The target is an avidin family protein from Rhodobacterales.

Target sequence: MRNGLAAVMIVTGTTALAETFDVAGIGLGETQSVIRQVTPRLTLVDIHTEYSGFEGRDPGNPLALVTGPCTGAVVIHSGSPTGTGVCHYTDLDSEEVVITWQARSMTANGRMQGTWIVEGGTGKWQEARGGGAFDSGVDGNGVYTNIVSGALTLK

Starting minibinder: QDIVEEIEKLFEEFQDFIDEARKQLKKKNKDSGGGLDGDSIVKIVRKFMRQLQRLQKFFQKNKDDMSPDEQRKFKRKLRRLRRRFRRLIQ

Predicted complex (target, then binder):
Amino acid sequence: MRNGLAAVMIVTGTTALAETFDVAGIGLGETQSVIRQVTPRLTLVDIHTEYSGFEGRDPGNPLALVTGPCTGAVVIHSGSPTGTGVCHYTDLDSEEVVITWQARSMTANGRMQGTWIVEGGTGKWQEARGGGAFDSGVDGNGVYTNIVSGALTLK
Amino acid sequence: QDIVEEIEKLFEEFQDFIDEARKQLKKKNKDSGGGLDGDSIVKIVRKFMRQLQRLQKFFQKNKDDMSPDEQRKFKRKLRRLRRRFRRLIQ
């Protein structure tokens, strides 16, 4: 039995302040996307939409006041979309975030649903992680909107 | 000092736009029997987006001439006006 071995307890009080935000919000868009119905069951969509912030409930939402384009290409075959793209946003601090998205489904009203993932960016976005869902298209008033949900962690 | 006055003028203009948009939508409701005209809403939203972009570009260009408190106030006011506008067109 060993006597005299003192356990040195090193208490590290260092906290790395990674903060997680609820990024649920609604973006207002202006779209220049091109839609071409090649056959009754085959539609091509060349996506280009400029978004102006994603207003939501969380006052700290880092996507609330970003602007920038989302682009991509989607094939809709018998109502089923396949496609991917990129969003490139700039925030008020002139820092950039890159997001990739994938189409998953279409609603009966012609809105596209899918998923998104943060790839990173500059400044506060360098080690950003996050993702969620989106639902984008023209709403009942004719306004192009993007309803997003998910979470985002900034270090 | 000149930056604070310029900010106040920009937000006053933005607030006036939102007030005018409210009046236009309220008048349309009365004249149309309670329905919102989608074409009118789309035009108002486009104007809002341009005004928002103008304020965002102003901040990005001038933030180094603003104190941290002034920057936070700017962001808070901008968020508030954006939220007010969103509720107006729902």
């Amino acid at each position: 039995m060993r006597n005299g071995l003192a356990a040195v307890m090193i208490v590290t009080g260092t906290t790395a302040l990674a903060e997680t935000f609820d990024v649920a919000g609604i973006g207002l868009g202006e779209t220049q996307s091109v839609i071409r119905q090649v056959t009754p069951r085959l539609t091509l969509v060349d996506i280009h939409t400029e978004y102006s912030g994603f207003e939501g409930r969380d006052p700290g939402n880092p996507l609330a006041l970003v602007t920038g384009p989302c682009t991509g290409a989607v094939v809709i075959h018998s109502g089923s979309p396949t496609g991917t793209g990129v969003c490139h946003y700039t925030d008020l601090d002139s820092e950039e975030v890159v997001i990739t998205w994938q189409a998953r489904s279409m609603t009966a009203n012609g809105r596209m649903q899918g998923t998104w993932i943060v790839e990173g960016g500059t400044g506060k976005w360098q080690e950003a992680r996050g993702g969620g869902a989106f639902d984008s298209g023209v709403d009942g008033n004719g306004v192009y909107t993007n309803i997003v949900s998910g979470a985002l962690t900034l270090k | 000092q000149d930056i604070v006055e310029e900010i106040e003028k920009l937000f006053e203009e933005f607030q006036d736009f939102i007030d005018e948009a409210r009046k236009q939508l309220k008048k349309k409701n009365k004249d149309s029997g309670g329905g919102l005209d989608g074409d009118s809403i789309v035009k108002i939203v486009r104007k809002f987006m341009r005004q928002l972009q103008r304020l965002q570009k102003f901040f990005q260009k001038n933030k180094d001439d603003m104190s941290p408190d002034e920057q936070r106030k700017f962001k808070r006011k901008l968020r508030r006006l954006r939220r007010r506008f969103r509720r107006l067109i729902q």

All structures and binding effects described here are computed predictions; none come from measurements.

## Trial 1: R46K/F48W/K75Y/R82M

Following R46K/F48W/K75Y/R82M, predicted affinity decreases relative to the starting design, which remains the template for further substitutions. Binder positions 46 and 75 lose their salt bridges to the target's Glu30 and Asp93, and Trp48 only grazes the target's Leu28, where Phe48 packs. Met82 cannot make arginine's hydrogen bonds to the backbone of target Ser52 and Gly53. Any of these losses could contribute.

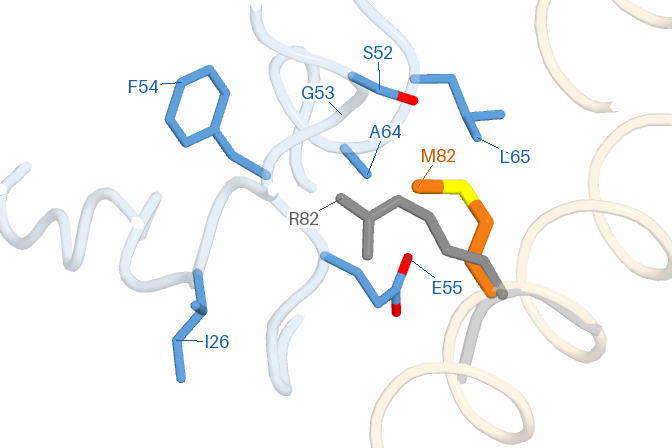
R82M near target Ser52, Gly53 and Glu55, with the old side chain in gray, the new one in orange and target residues in blue. The close-ups each come from a single predicted structure, whose polar contacts are dashed; the text goes by what most predictions agree on, which may be fewer bonds.

## Trial 2: F48M/L78A/F85Y/R86K

With F48M/L78A/F85Y/R86K, the binder is predicted to grip the target far worse. Both phenylalanines pack against the target's Leu28 in the template, and neither replacement holds a steady contact. Ala78 still reaches target Leu65, while position 86 shifts from target Ile26 to Glu55. Uncovering the hydrophobic Leu28 is a plausible cost, and the set is dropped.

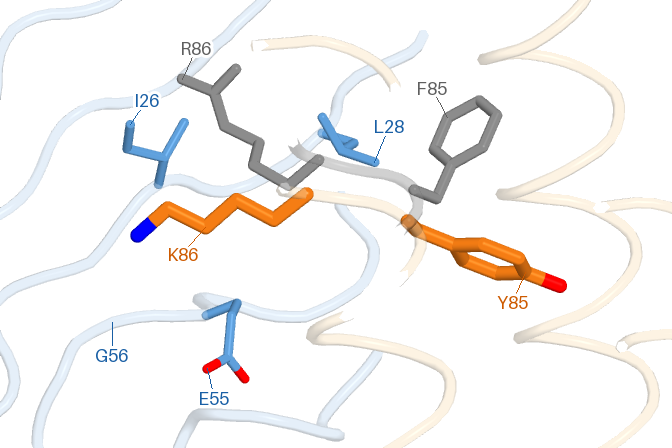
R86K and F85Y beside target Ile26, Leu28 and Glu55.

## Trial 3: L25F

Should L25F be made, recognition of the target is expected to continue essentially unaltered. This position in the binder's first helix has no steady target contact with either side chain, which probably explains the indifference. Leu25 stays.

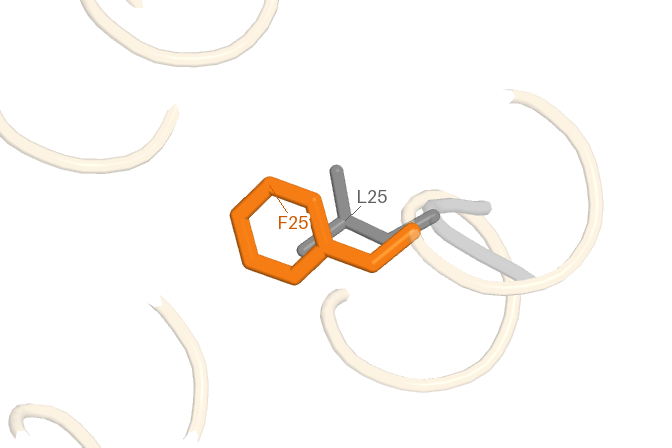
L25F, with no target residue close enough to be drawn.

## Trial 4: Q60K

For the binder carrying Q60K, the modelled association is on par with the template's. Lys60, in helix 2, still packs against the target's Leu92 but lacks glutamine's hydrogen bond to the backbone of target Asp91. That bond seems dispensable, though the template keeps Gln60.

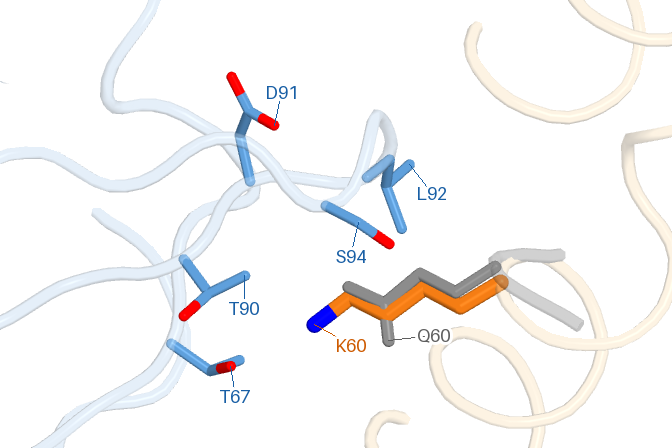
Q60K near target Asp91 and Leu92.

## Trial 5: R86L

Once R86L is introduced, the predicted interaction strengthens. Arg86, in helix 3, rests on the target's Ile26, whereas leucine packs against its Leu28 and Glu55. A nonpolar side chain plausibly suits this partly hydrophobic patch better. Nearby, the binder's Arg82 gains a salt bridge to Glu55 and its Arg79 packs on the same residue, so the benefit may be partly indirect. This variant becomes the template.

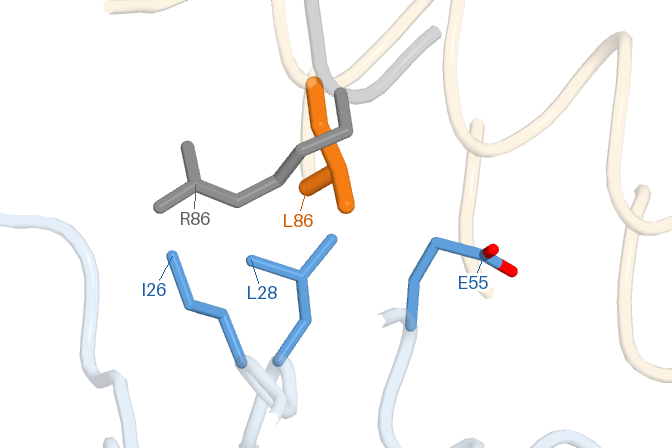
R86L with target Ile26, Leu28 and Glu55.

## Trial 6: L36M/L78F/R79K/R83K

In the predictions, L36M/L78F/R79K/R83K appears to compromise binding, so the template stands. The binder's Arg79 forms a salt bridge with target Glu55 and hydrogen bonds to the loop backbone at target Gly56, Asp58 and Pro59. Lysine, with fewer hydrogen bond donors, keeps only the Pro59 bond, making it a likely culprit. Lys83 retains its Glu55 salt bridge, Phe78 adds packing on target Leu92, and position 36 has little contact to lose.

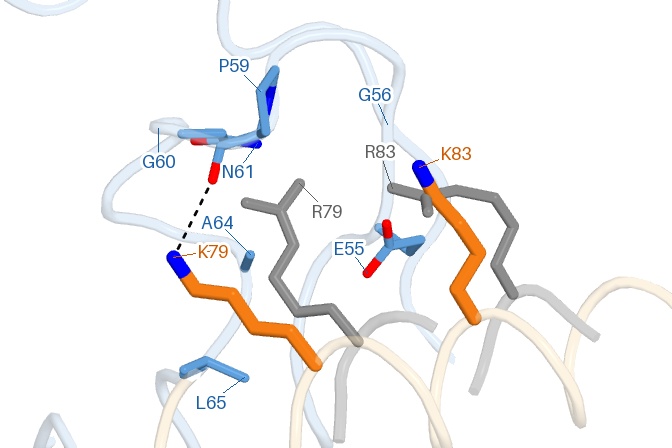
R79K and R83K beside target Glu55, Gly56 and Pro59.

## Trial 7: N29K/G38A/L52F/R82L

Following N29K/G38A/L52F/R82L, computed affinity increases, and all four substitutions enter the template. The binder's Phe52 extends leucine's contact with target Ser52 to target Leu65 and Thr67. Leu82 gives up arginine's hydrogen bonds and salt bridge but still packs on the target's Gly53 and Glu55, suggesting that a nonpolar side chain suffices there. Ala38 only brushes the target, though it may steady helix 2, and Lys29 makes no lasting contact. No one substitution can take the credit.

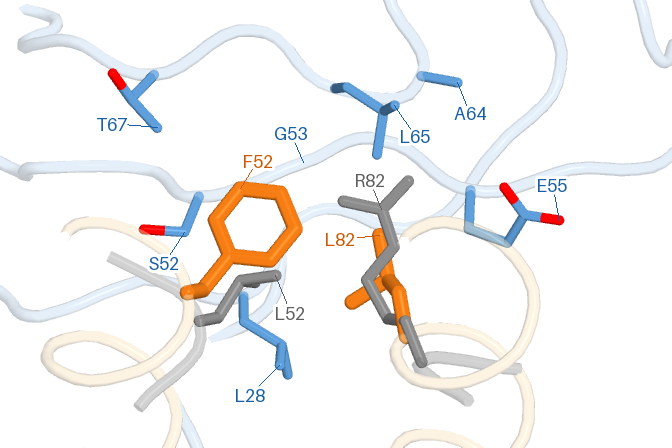
R82L and L52F near target Ser52, Gly53, Glu55, Leu65 and Thr67.

## Trial 8: Q56K

With Q56K, the binder is expected to grip the target about the same. Its Gln56 already hydrogen bonds to target Thr67 and the backbone of target Thr90. Lysine preserves these bonds and adds contacts with the target's Thr90 and Asp91, to no evident benefit. Gln56 stays.

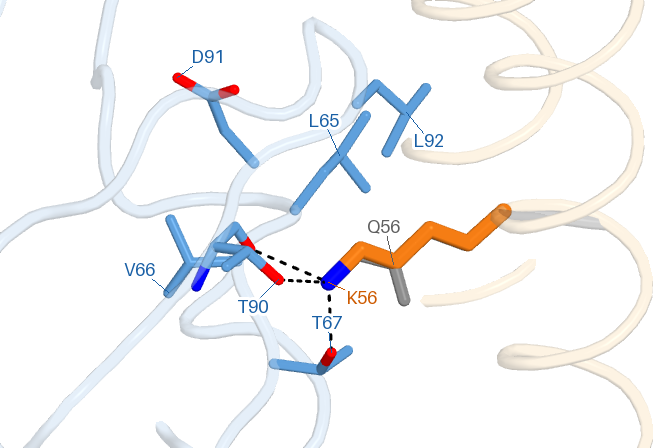
Q56K among target Thr67, Thr90, Asp91 and Leu92.

## Trial 9: F48E/Q53I/L82I/F85L

Should F48E/Q53I/L82I/F85L be made, recognition is predicted to deteriorate. Glu48 loses phenylalanine's packing on the target's Leu28, a poor partner for a charged group, although Leu85 still reaches it. Ile82 keeps target Glu55 but loses target Gly53, and binder position 53 remains marginal. The thinner packing may explain the decline, and the template is retained.

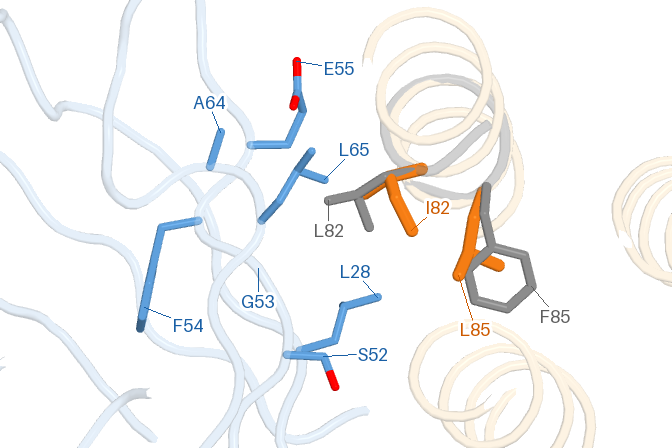
L82I and F85L near target Leu28, Gly53 and Glu55.

## Trial 10: F52L

For the binder carrying F52L, the computed association roughly matches the template's. The restored leucine makes only glancing contacts, while the binder's Gln56 trades its bond to target Thr67 for bonds to the backbone of target Ser52 and Leu65. Phe52 is kept, but the gain in trial 7 apparently does not depend on its ring.

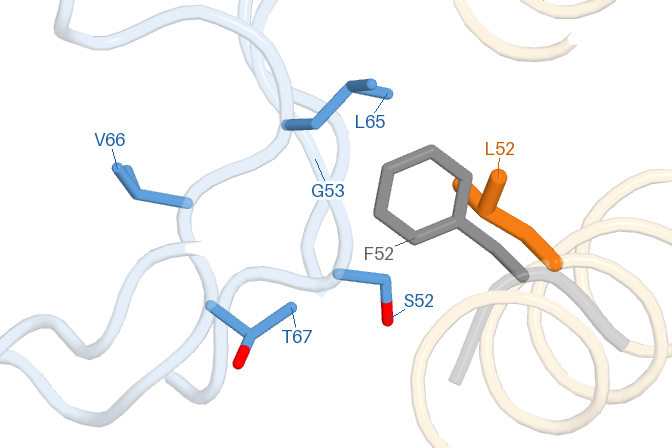
F52L beside target Ser52, Leu65 and Thr67.

## Trial 11: V42K

Once V42K is introduced, the modelled interaction persists much as before. Valine and lysine alike only skim the target's Gly142, so this helix 2 position probably has room for a charge. Val42 remains.

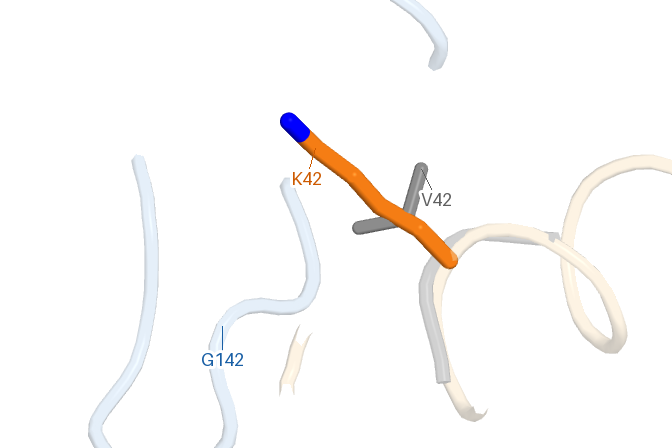
V42K next to target Gly142.

## Trial 12: D37I

D37I appears neutral for predicted binding. Neither side chain at this binder loop position holds on to the target, so the added hydrophobicity presumably finds no partner. The template keeps Asp37.

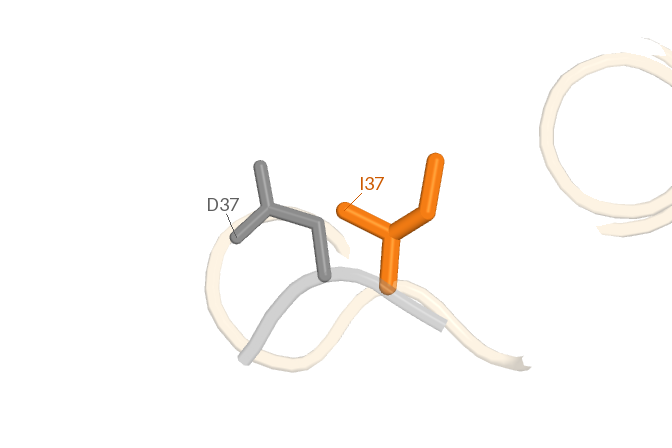
D37I, with no target residue near enough to show.

## Trial 13: F52I/K75H/L78R/L82V

Following F52I/K75H/L78R/L82V, predicted affinity falls sharply, and the set is discarded. The variant cannot be placed reliably on the target, so its contacts offer no explanation. Judging from the template, L78R puts a charge against target Leu65, K75H endangers the salt bridge to target Asp93, and the smaller, beta-branched Ile52 and Val82 may pack less well and suit a helix less.

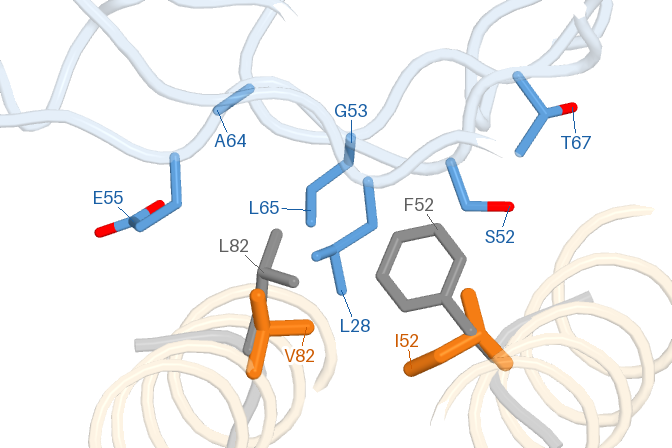
F52I and L82V laid onto the template's pose, near target Ser52, Gly53, Glu55 and Leu65.

## Trial 14: M49I/Q56K/F59Y/R83K

With M49I/Q56K/F59Y/R83K, the binder's modelled grip is about the same, and the template stays. Ile49 keeps the target's Glu30 and Ser52 but loses its Leu28 and Gly29, while the binder's Arg50 gains a salt bridge to Glu30. Lys56 preserves glutamine's hydrogen bonds, Tyr59 still packs on target Leu92, and Lys83 still pairs with target Glu55. This tolerance hints that R83K was not the main problem in trial 6.

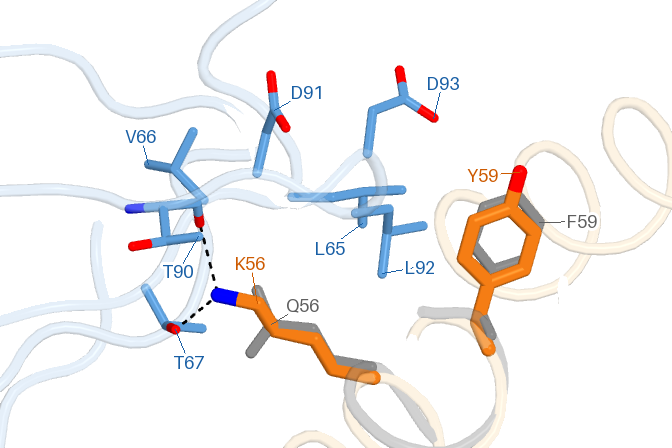
Q56K and F59Y near target Thr67, Thr90 and Leu92.

## Trial 15: K47Q/F52H/Q56L/R79K

Should K47Q/F52H/Q56L/R79K be made, recognition is expected to deteriorate greatly. Lys79 again loses the salt bridge to target Glu55 and much of arginine's hold on the adjoining loop. Leu56 cannot hydrogen bond to target Thr67 or Thr90. His52 keeps phenylalanine's packing and adds a bond to target Ser52, while position 47 stays off the interface. The lost polar contacts at 56 and 79 are the likeliest cause, and the set is dropped.

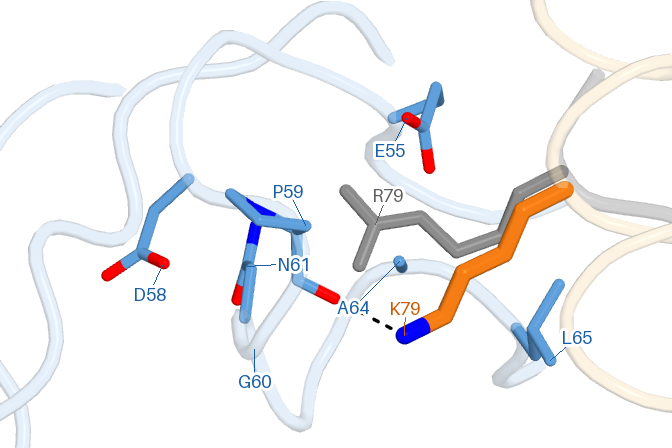
R79K beside target Glu55, Asp58, Pro59 and Leu65.

## What the target wants

The best design is the template from trial 7, which carries N29K/G38A/L52F/R82L/R86L and is predicted to bind better than the start.

Final sequence: QDIVEEIEKLFEEFQDFIDEARKQLKKKKKDSGGGLDADSIVKIVRKFMRQFQRLQKFFQKNKDDMSPDEQRKFKRKLRRLLRRFLRLIQ

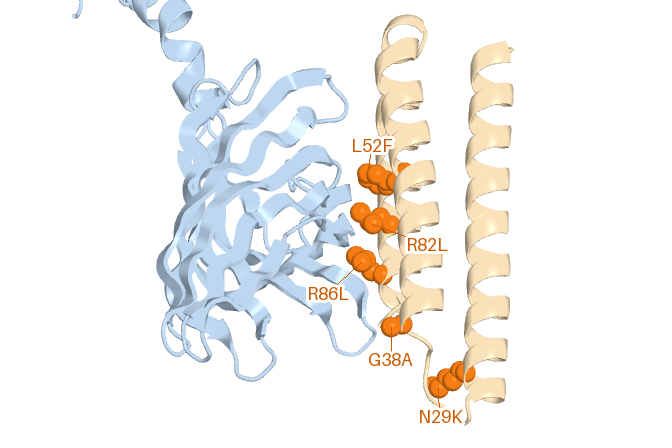
The final complex, with the target in pale blue, the binder in pale orange and side chains that differ from the start as orange spheres.

The predictions favor nonpolar side chains from helices 2 and 3 over the target's exposed leucines. The binder's Phe48, Met49, Phe85 and Leu86 cover Leu28, its Phe52 and Leu78 meet Leu65, and its Phe59 rests on Leu92. Leucine at 86 is the only improvement isolated by a single substitution. Leucine also serves at 52 and 82.

Around this packing, the favored design pairs positive residues with the target's acids: Arg46 with Glu30, Lys63 and Lys75 with Asp93, and Arg79 and Arg83 with Glu55. Lysine seems acceptable at 83, whereas 79 appears to need arginine's reach across the target's loop. Position 56 seems to suit a hydrogen bond donor, either glutamine or lysine.

The predictions argue against replacing Phe48 or Arg79, removing the charge at 75, or putting a charge at 78, although each warning comes from combined substitutions. The changes tried at peripheral positions 25, 37 and 42 offer no predicted gain.